The surface that this binder covered was a largely helical stretch in the C-terminal half of a DUF4355 domain-containing protein from Peptoniphilaceae, with a mix of aromatic, aliphatic and charged side chains. The binder was a 63-residue minibinder built on two helices. All structures and binding effects here are computed estimates that only experiments could confirm.

Target: MDETNLNVNQEANLEAQEQEAKKATEGQAGQNDQGQDKEGKTFSQEDVTAIVEARLARERAKMEKEAEKKVASAKKEAERLAKLSEEERQKEEDQAKDKALAEAKAELARVYLERDTVNRLSEEKIPTDFKDFLMGADAEATNENIKAFKPVFESMVQREVEERLKGKTPKRASQAGKPDVWAGLKDKYKKG

Starting binder: MTNEEKIAEIKKEMKALLKEIKKVSKKLEEPESEDEKEDAIEEAVDVFLGFAGLMEILKILKQ

Predicted complex (target, then binder):
Amino acid sequence: MDETNLNVNQEANLEAQEQEAKKATEGQAGQNDQGQDKEGKTFSQEDVTAIVEARLARERAKMEKEAEKKVASAKKEAERLAKLSEEERQKEEDQAKDKALAEAKAELARVYLERDTVNRLSEEKIPTDFKDFLMGADAEATNENIKAFKPVFESMVQREVEERLKGKTPKRASQAGKPDVWAGLKDKYKKG
Amino acid sequence: MTNEEKIAEIKKEMKALLKEIKKVSKKLEEPESEDEKEDAIEEAVDVFLGFAGLMEILKILKQ
């Protein structure tokens, strides 16, 4: 029965031993030297100390295991937050790239529109000085403007040619401060 | 007003002249009478003079 120390350590398994401890407590109230019966389940101070130290060791192990779980959980949370922050940063970079690409495409489209406008005006025999006036937001608007402008411009030119062919003296040149080229245009539709 | 603001206002007025040019262009292509055609030619001269004036001012402001 000298395995009493080991039986004390098997406390989780021992309702019978728990009952035995209660009887020993009741029977030994105020007695240390209970040398009545060594078989009588008396626990020495060394036995009690060992039980307490074993429980403390288990509690420390449990607390360490719980602390390790908290550290692992905090590490997983930090890694998840870092991944989320990286995804948000990548999304911002992608959006900035998309914006920069769209702006570059728009600028390039503007440059091509300007070049095409100049070419179209040259083909129509219209001075390219009118580019800024006739250039719209896109090619369709620009072409519409050029289409509308050309008959007006040609009528002005035809009138100028007819006025010069008549040799007519400009009546408004001294008043306007500029040559009255438009007086010549009025006569271009006279035919007799 | 700054020069940039004056330039923007002139460009707005030039857009209004574009609308007038479109009206005159239609009269020149589809006149209802010879009188309307001659009136459209007079309108073309007036619109062009307005445009030339605005272009001259715009060139001065961009110096």

Each variant was made from the best design so far, the incumbent, and compared with it. Every replacement was in the binder, and residues numbered above 63 belong to the target.

The first variant, E38D+A44R, shortened an acid and added a long cation on the second helix. The starting binder had no reliable placement on the target, so neither old residue had assignable contacts. The change was computed to be unfavorable. It too lacked a settled pose, leaving no structural explanation.

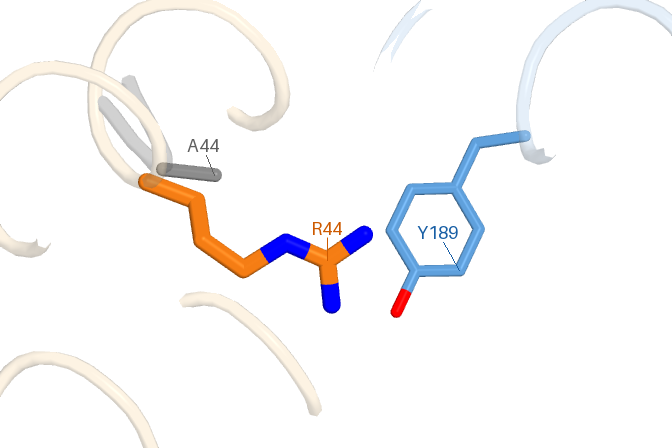
A44R near the target's Tyr189, with the old binder overlaid on the new pose, the old side chain gray, the new one orange and target residues blue. Only one of the repeated predictions is pictured each time, with dashes for its possible hydrogen bonds; the text counts only contacts that most of the models share.

F48V+G50Q changed two more second-helix residues with no known partners. The computed effect was strongly favorable, and this became the incumbent. The binder now had a defined pose, with Val48 against the target's Val152, Phe153 and Met156, while Gln50 found no lasting partner. Valine may have fitted where a ring was too bulky, and replacing glycine may have steadied the helix, but the two effects could not be separated.

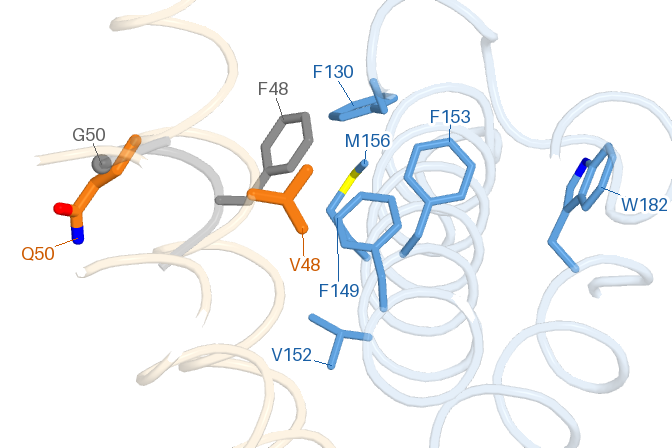
F48V+G50Q with the target's Phe149, Val152, Phe153 and Met156.

On the first helix, L28T+E29L replaced a leucine resting on the target's Val152 and Ser155 and a glutamate that grazed Pro151. The pair was computed to be very unfavorable. Both new residues lay against Pro151, and position 28 lost its former partners, suggesting that threonine lacked leucine's nonpolar reach.

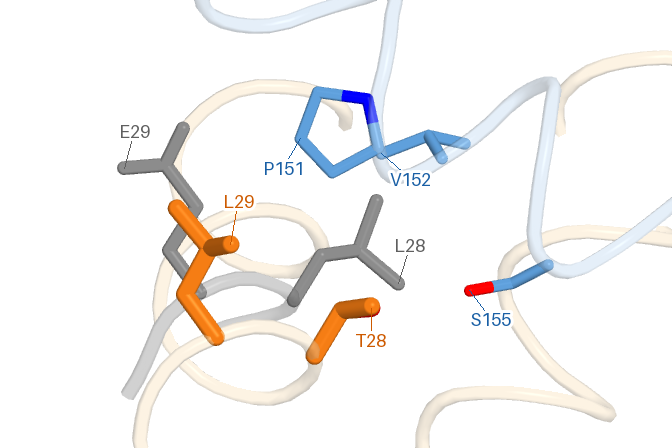
L28T+E29L with the target's Pro151, Val152 and Ser155.

I41T+V45I altered Ile41, which leaned on the target's Arg159, and Val45, which touched both Arg159 and Met156. This was also computed to be strongly unfavorable, and the pose became uncertain. Threonine may have given poorer cover to the arginine's aliphatic stem, though neither replacement could be singled out.

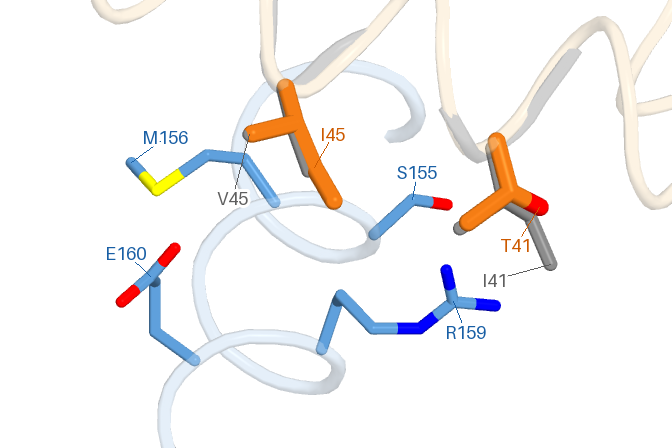
I41T+V45I overlaid on the incumbent's pose, near the target's Met156 and Arg159.

L18M+V45I combined the same change beside Met156 and Arg159 with one at Leu18, which contacted the target's Asn145. The prediction was heavily unfavorable. No dependable pose remained to show why two such conservative replacements cost so much.

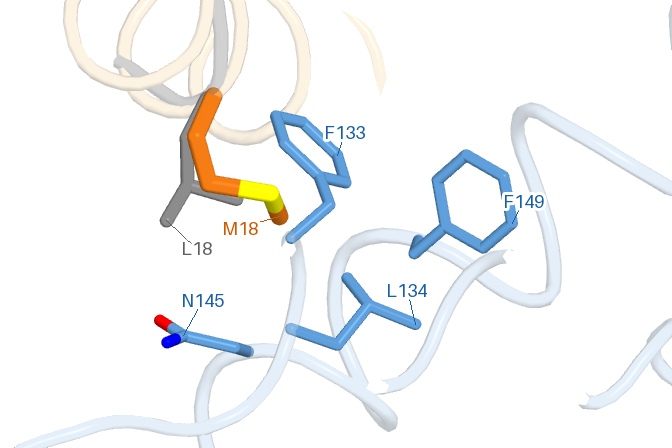
L18M overlaid on the incumbent's pose, near the target's Phe133, Leu134 and Asn145.

In V45I+G53Y, the replacement of Val45 was joined by a tyrosine at Gly53, which had no consistent target contact. Again the computed effect was very unfavorable, with no clear placement. The recurrence of Ile45 suggested that it was hard to accommodate in this particular incumbent, although it had never been tested alone.

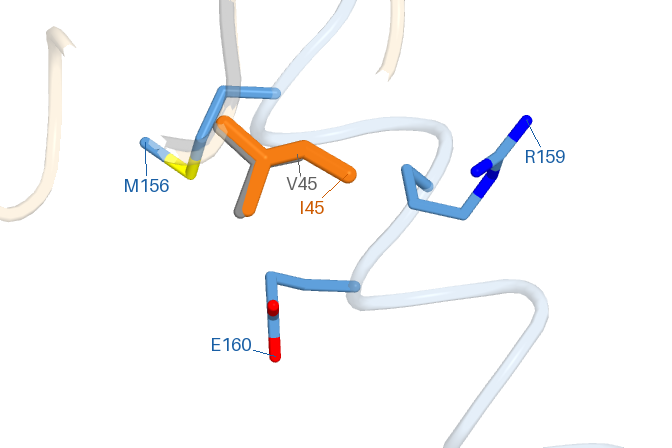
V45I overlaid on the incumbent's pose, near the target's Met156, Arg159 and Glu160.

L18M+I21L changed Leu18, on the target's Asn145, and Ile21, on Phe149 and Val152. It was computed to be unfavorable. Met18 additionally reached Phe133 and Leu21 reached Ala148, but the binder's Lys59 lost its salt bridge to Asp129. The wider contacts brought no predicted gain, perhaps because leucine's different branching fitted position 21 less well.

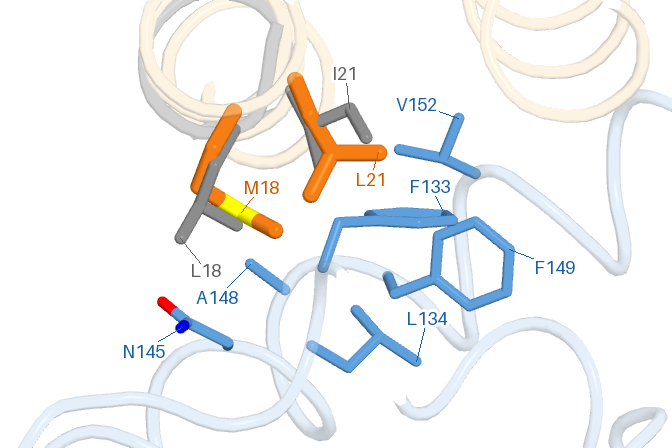
L18M+I21L with the target's Phe133, Asn145, Ala148, Phe149 and Val152.

L18S+F51W shrank the leucine beside Asn145 and enlarged Phe51, which lay against the target's Phe130 and Phe133. The calculation found this strongly unfavorable, and the binder no longer docked convincingly. Serine removed nonpolar surface and tryptophan may have crowded the target's rings; either could have been responsible.

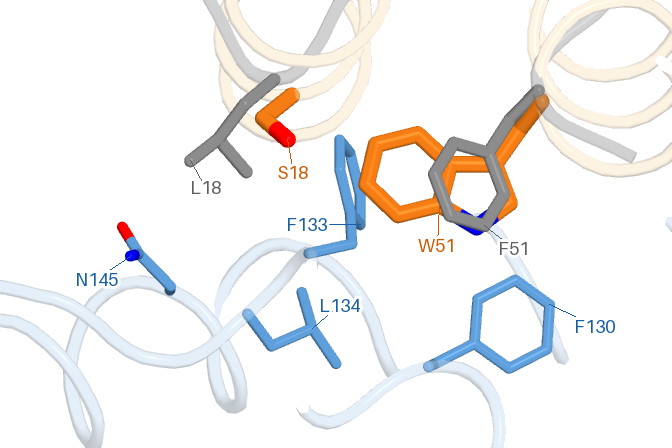
L18S+F51W overlaid on the incumbent's pose, near the target's Phe130, Phe133 and Asn145.

E36D+I41T shortened Glu36, which had no regular partner, and again replaced the isoleucine on the target's Arg159. The result was computed to be unfavorable. Asp36 stayed out of contact, while Thr41 kept Arg159 and formed a hydrogen bond to Ser155. That bond may not have repaid the lost hydrophobic bulk, and aspartate is also a poorer helix former than glutamate.

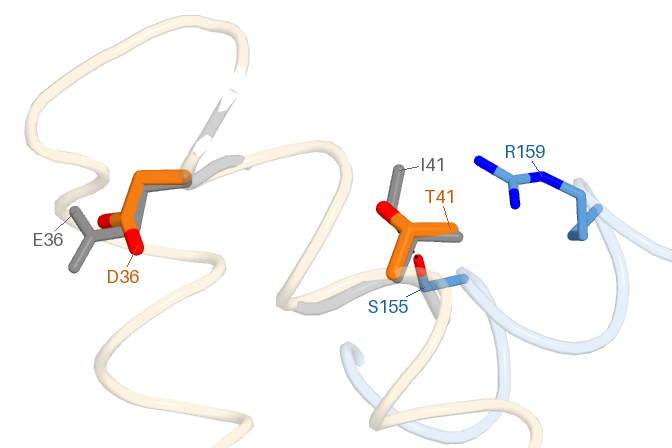
E36D+I41T with the target's Ser155 and Arg159.

L28R+K59I put a charge in place of the leucine on the target's Val152 and Ser155, and removed the lysine paired with Asp129. A large unfavorable effect was computed, and the pose was lost. Arginine, like threonine before it, was probably a poor neighbor for Val152, although the missing lysine could have contributed.

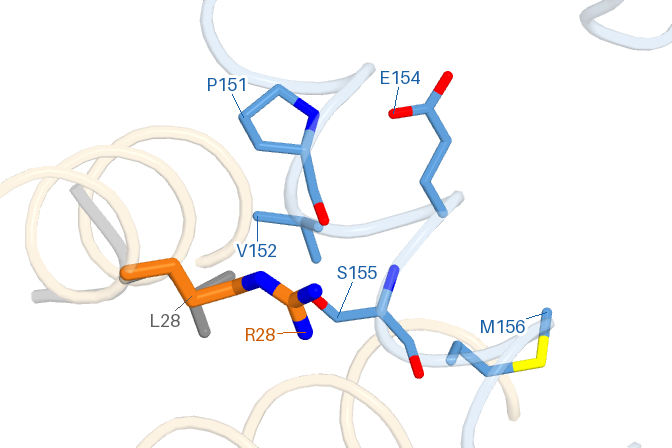
L28R overlaid on the incumbent's pose, near the target's Pro151, Val152 and Ser155.

V45I+F51V enlarged the valine on the target's Met156 and Arg159 while trimming the phenylalanine on Phe130 and Phe133. This combination was computed to be favorable and became the incumbent. Both positions kept their partners, and Ile45 added Arg172. Elsewhere, the binder's Leu17 met Phe133, Ile21 met Ala148 and Leu49 met Val181, while the Lys59 salt bridge disappeared. A smaller residue at 51 plausibly let the helices settle differently, making room for an isoleucine that had fared badly alongside Phe51.

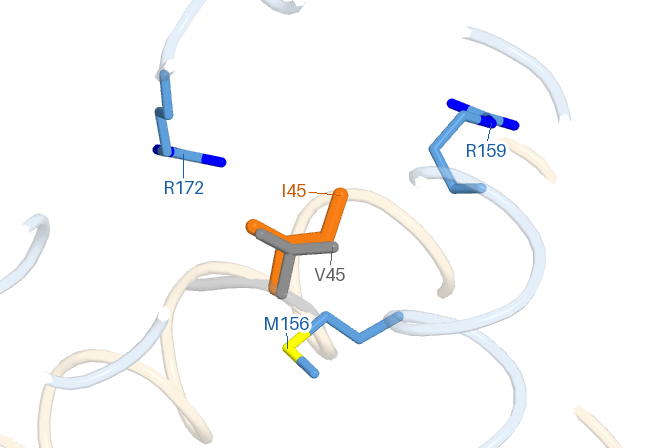
V45I with the target's Met156, Arg159 and Arg172.

I21L+E38L replaced Ile21, now touching the target's Phe133, Ala148, Phe149 and Val152, and Glu38, which formed a salt bridge with Arg159. It was computed to be markedly unfavorable. Leu21 kept the same neighbors, but Leu38 had none, and the binder's Ile41 and Leu49 came away from Arg159 and Val181. Loss of the charge pair was the most visible explanation, though Leu21 had also appeared in an earlier setback.

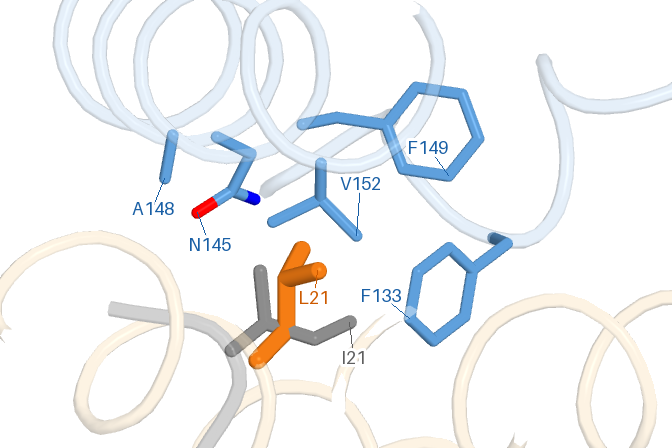
I21L with the target's Phe133, Ala148, Phe149 and Val152.

V51I+A52D changed the valine on Phe130 and Phe133 and an alanine that only brushed the target's Trp182. The computed effect was neutral, so the incumbent stayed. Ile51 kept both rings, and Asp52 lay on Trp182 with salt bridges to Lys186 and Lys190. The pose shifted, carrying the binder's Ile45, Val48 and Leu49 toward Tyr189 and Trp182 at the expense of contacts with Val152, Phe153 and Arg159. Gains and losses apparently cancelled.

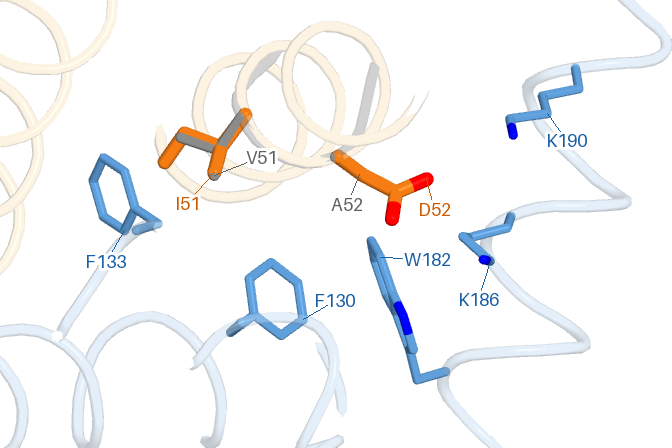
V51I+A52D with the target's Phe130, Phe133, Trp182, Lys186 and Lys190.

L54V+E56R replaced residues touching the target's Tyr189 and Trp182, respectively. The prediction was essentially unchanged, and the variant was not kept. Neither new side chain held a contact, Val48 gained Val152, and the binder's Met55 moved from Asp129 and Phe130 to Asp132. The original contacts at 54 and 56 therefore seemed dispensable.

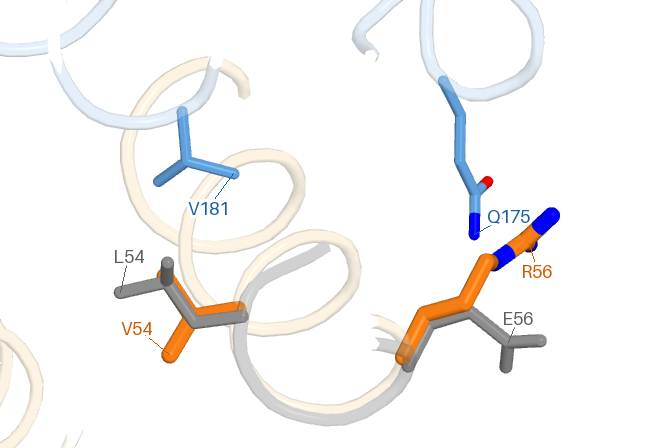
L54V+E56R with the target's Gln175 and Val181.

L18M+I21V changed Leu18, by then on the target's Phe133 and Asn145, and the isoleucine spanning Phe133, Ala148, Phe149 and Val152. The pair was computed to be favorable and took over as the incumbent. Met18 extended to Leu134. Val21 gave up Val152, which Val48 picked up, while the binder's Ala52 gained Phe130 and Met55 traded Asp129 for Asp132. Contacts with Val181 and Trp182 dropped away. Methionine at 18 had been in unfavorable variants before, so its longer reach may have helped only with smaller residues at 21 or 51.

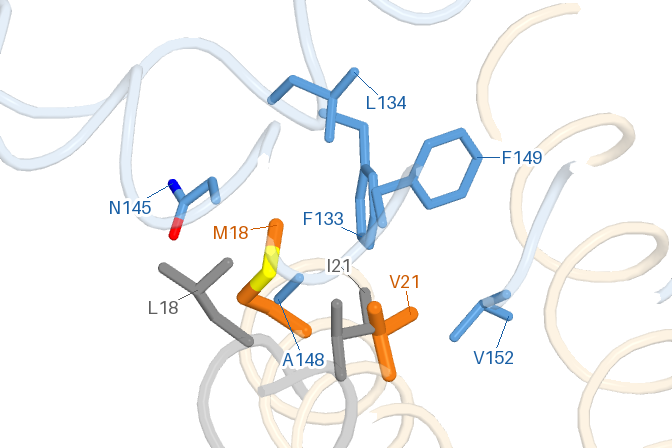
L18M+I21V with the target's Phe133, Leu134, Asn145, Ala148 and Phe149.

A52M+G53Y added bulk at Ala52, on the target's Phe130, and at the unengaged Gly53. It was computed to be neutral and was set aside. Met52 kept Phe130 and Tyr53 found Pro179, but the binder's Val48 lost Phe149 and Leu58 lost Asp132, possibly offsetting the gain.

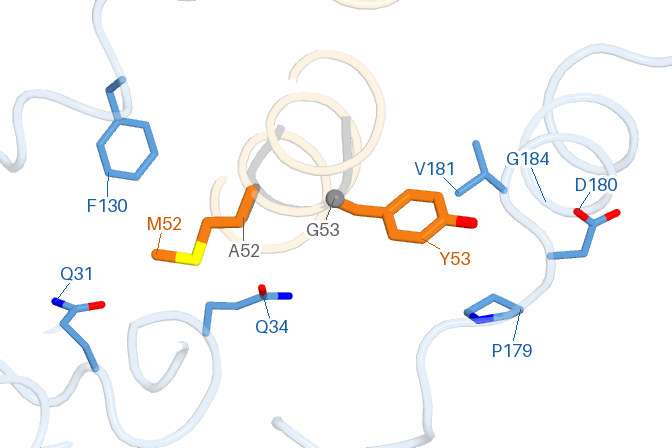
A52M+G53Y with the target's Phe130 and Pro179.

M14F+I57E replaced a methionine on the target's Phe133 and an isoleucine on Leu185. No appreciable difference was computed, and the incumbent stood. Phe14 touched both Asp132 and Phe133, whereas Glu57 had no stable partner. The binder's Met55 returned from Asp132 to Asp129, and Val48 and Ala52 let go of Val152 and Phe130. The interface seemed to rearrange without improving.

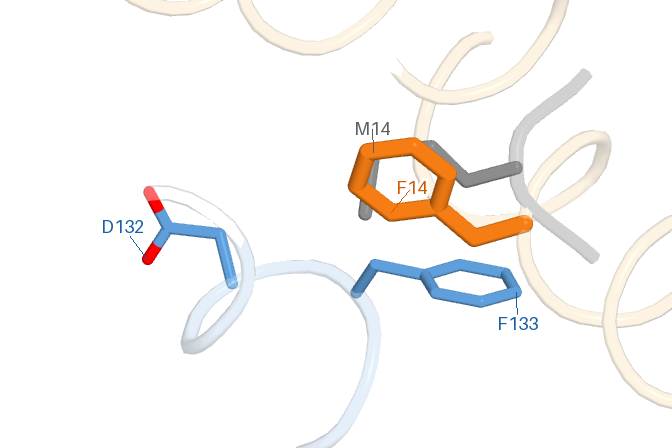
M14F with the target's Asp132 and Phe133.

E42N+G53Y removed a glutamate salt-bridged to the target's Arg159 and again filled the contact-free Gly53. The computed effect was neutral here too. Asn42 scarcely reached Arg159, Tyr53 had no persistent partner, and the binder's Val48 and Leu49 gained Trp182. With Glu38 still present, this second acid may have been redundant.

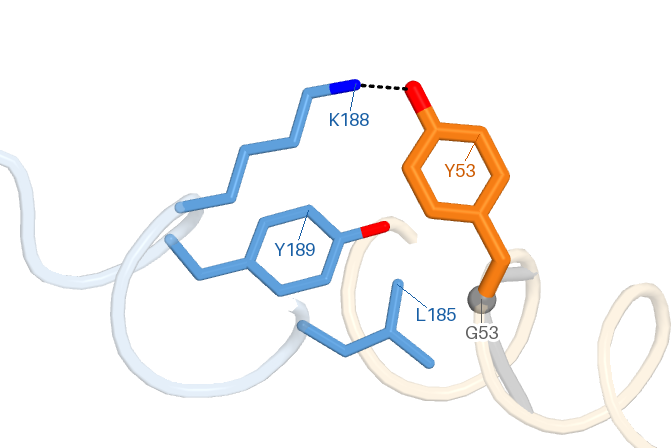
G53Y with the target's Leu185, Lys188 and Tyr189.

The best design overall was thus the L18M+I21V variant, which carried F48V+G50Q and V45I+F51V forward. It was computed to be far more favorable than the start, with a confidently predicted interface.

Final binder: MTNEEKIAEIKKEMKALMKEVKKVSKKLEEPESEDEKEDAIEEAIDVVLQVAGLMEILKILKQ

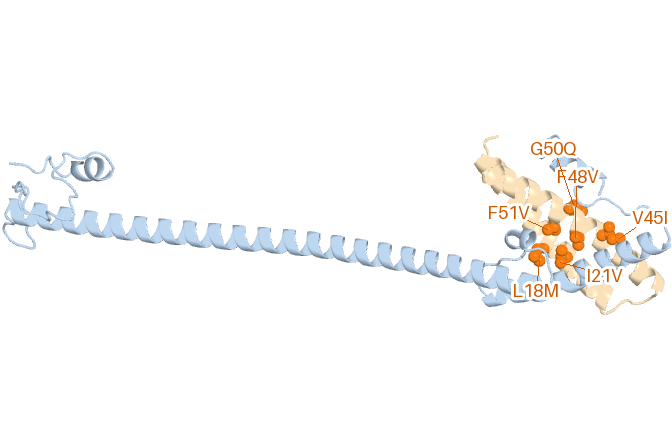
The final complex, with the target pale blue, the binder pale orange and side chains that differ from the start as orange spheres.

For this target, the predictions favored compact aliphatic side chains against the hydrophobic patch formed by Phe130, Phe133, Phe149, Val152, Phe153 and Met156. Valines at binder positions 21, 48 and 51 carried the center, with isoleucine apparently tolerated at 51. Flexible Met18 reached Phe133, Leu134 and Asn145, Leu28 covered Val152, and Met55 lay across Phe130 and Phe133. The target's Arg159 was best matched by nonpolar Ile41 and Ile45 together with an acid at 38, while Glu42 seemed optional. In the final model, the binder's Ser25 also hydrogen-bonded to the backbone of Ala148, and Lys62 paired with Asp132.

The predictions argued against aromatic bulk at 48 and 51, polar residues at 18, 28 and 41, leucine at 21 and loss of the charge at 38. New contacts toward the target's C-terminal segment brought no net computed gain when sought at 52 and 53. Because replacements always came in pairs, these preferences remained inferences, and Ile45 and Met18 were favored only in designs where the bulky Phe51 had become valine.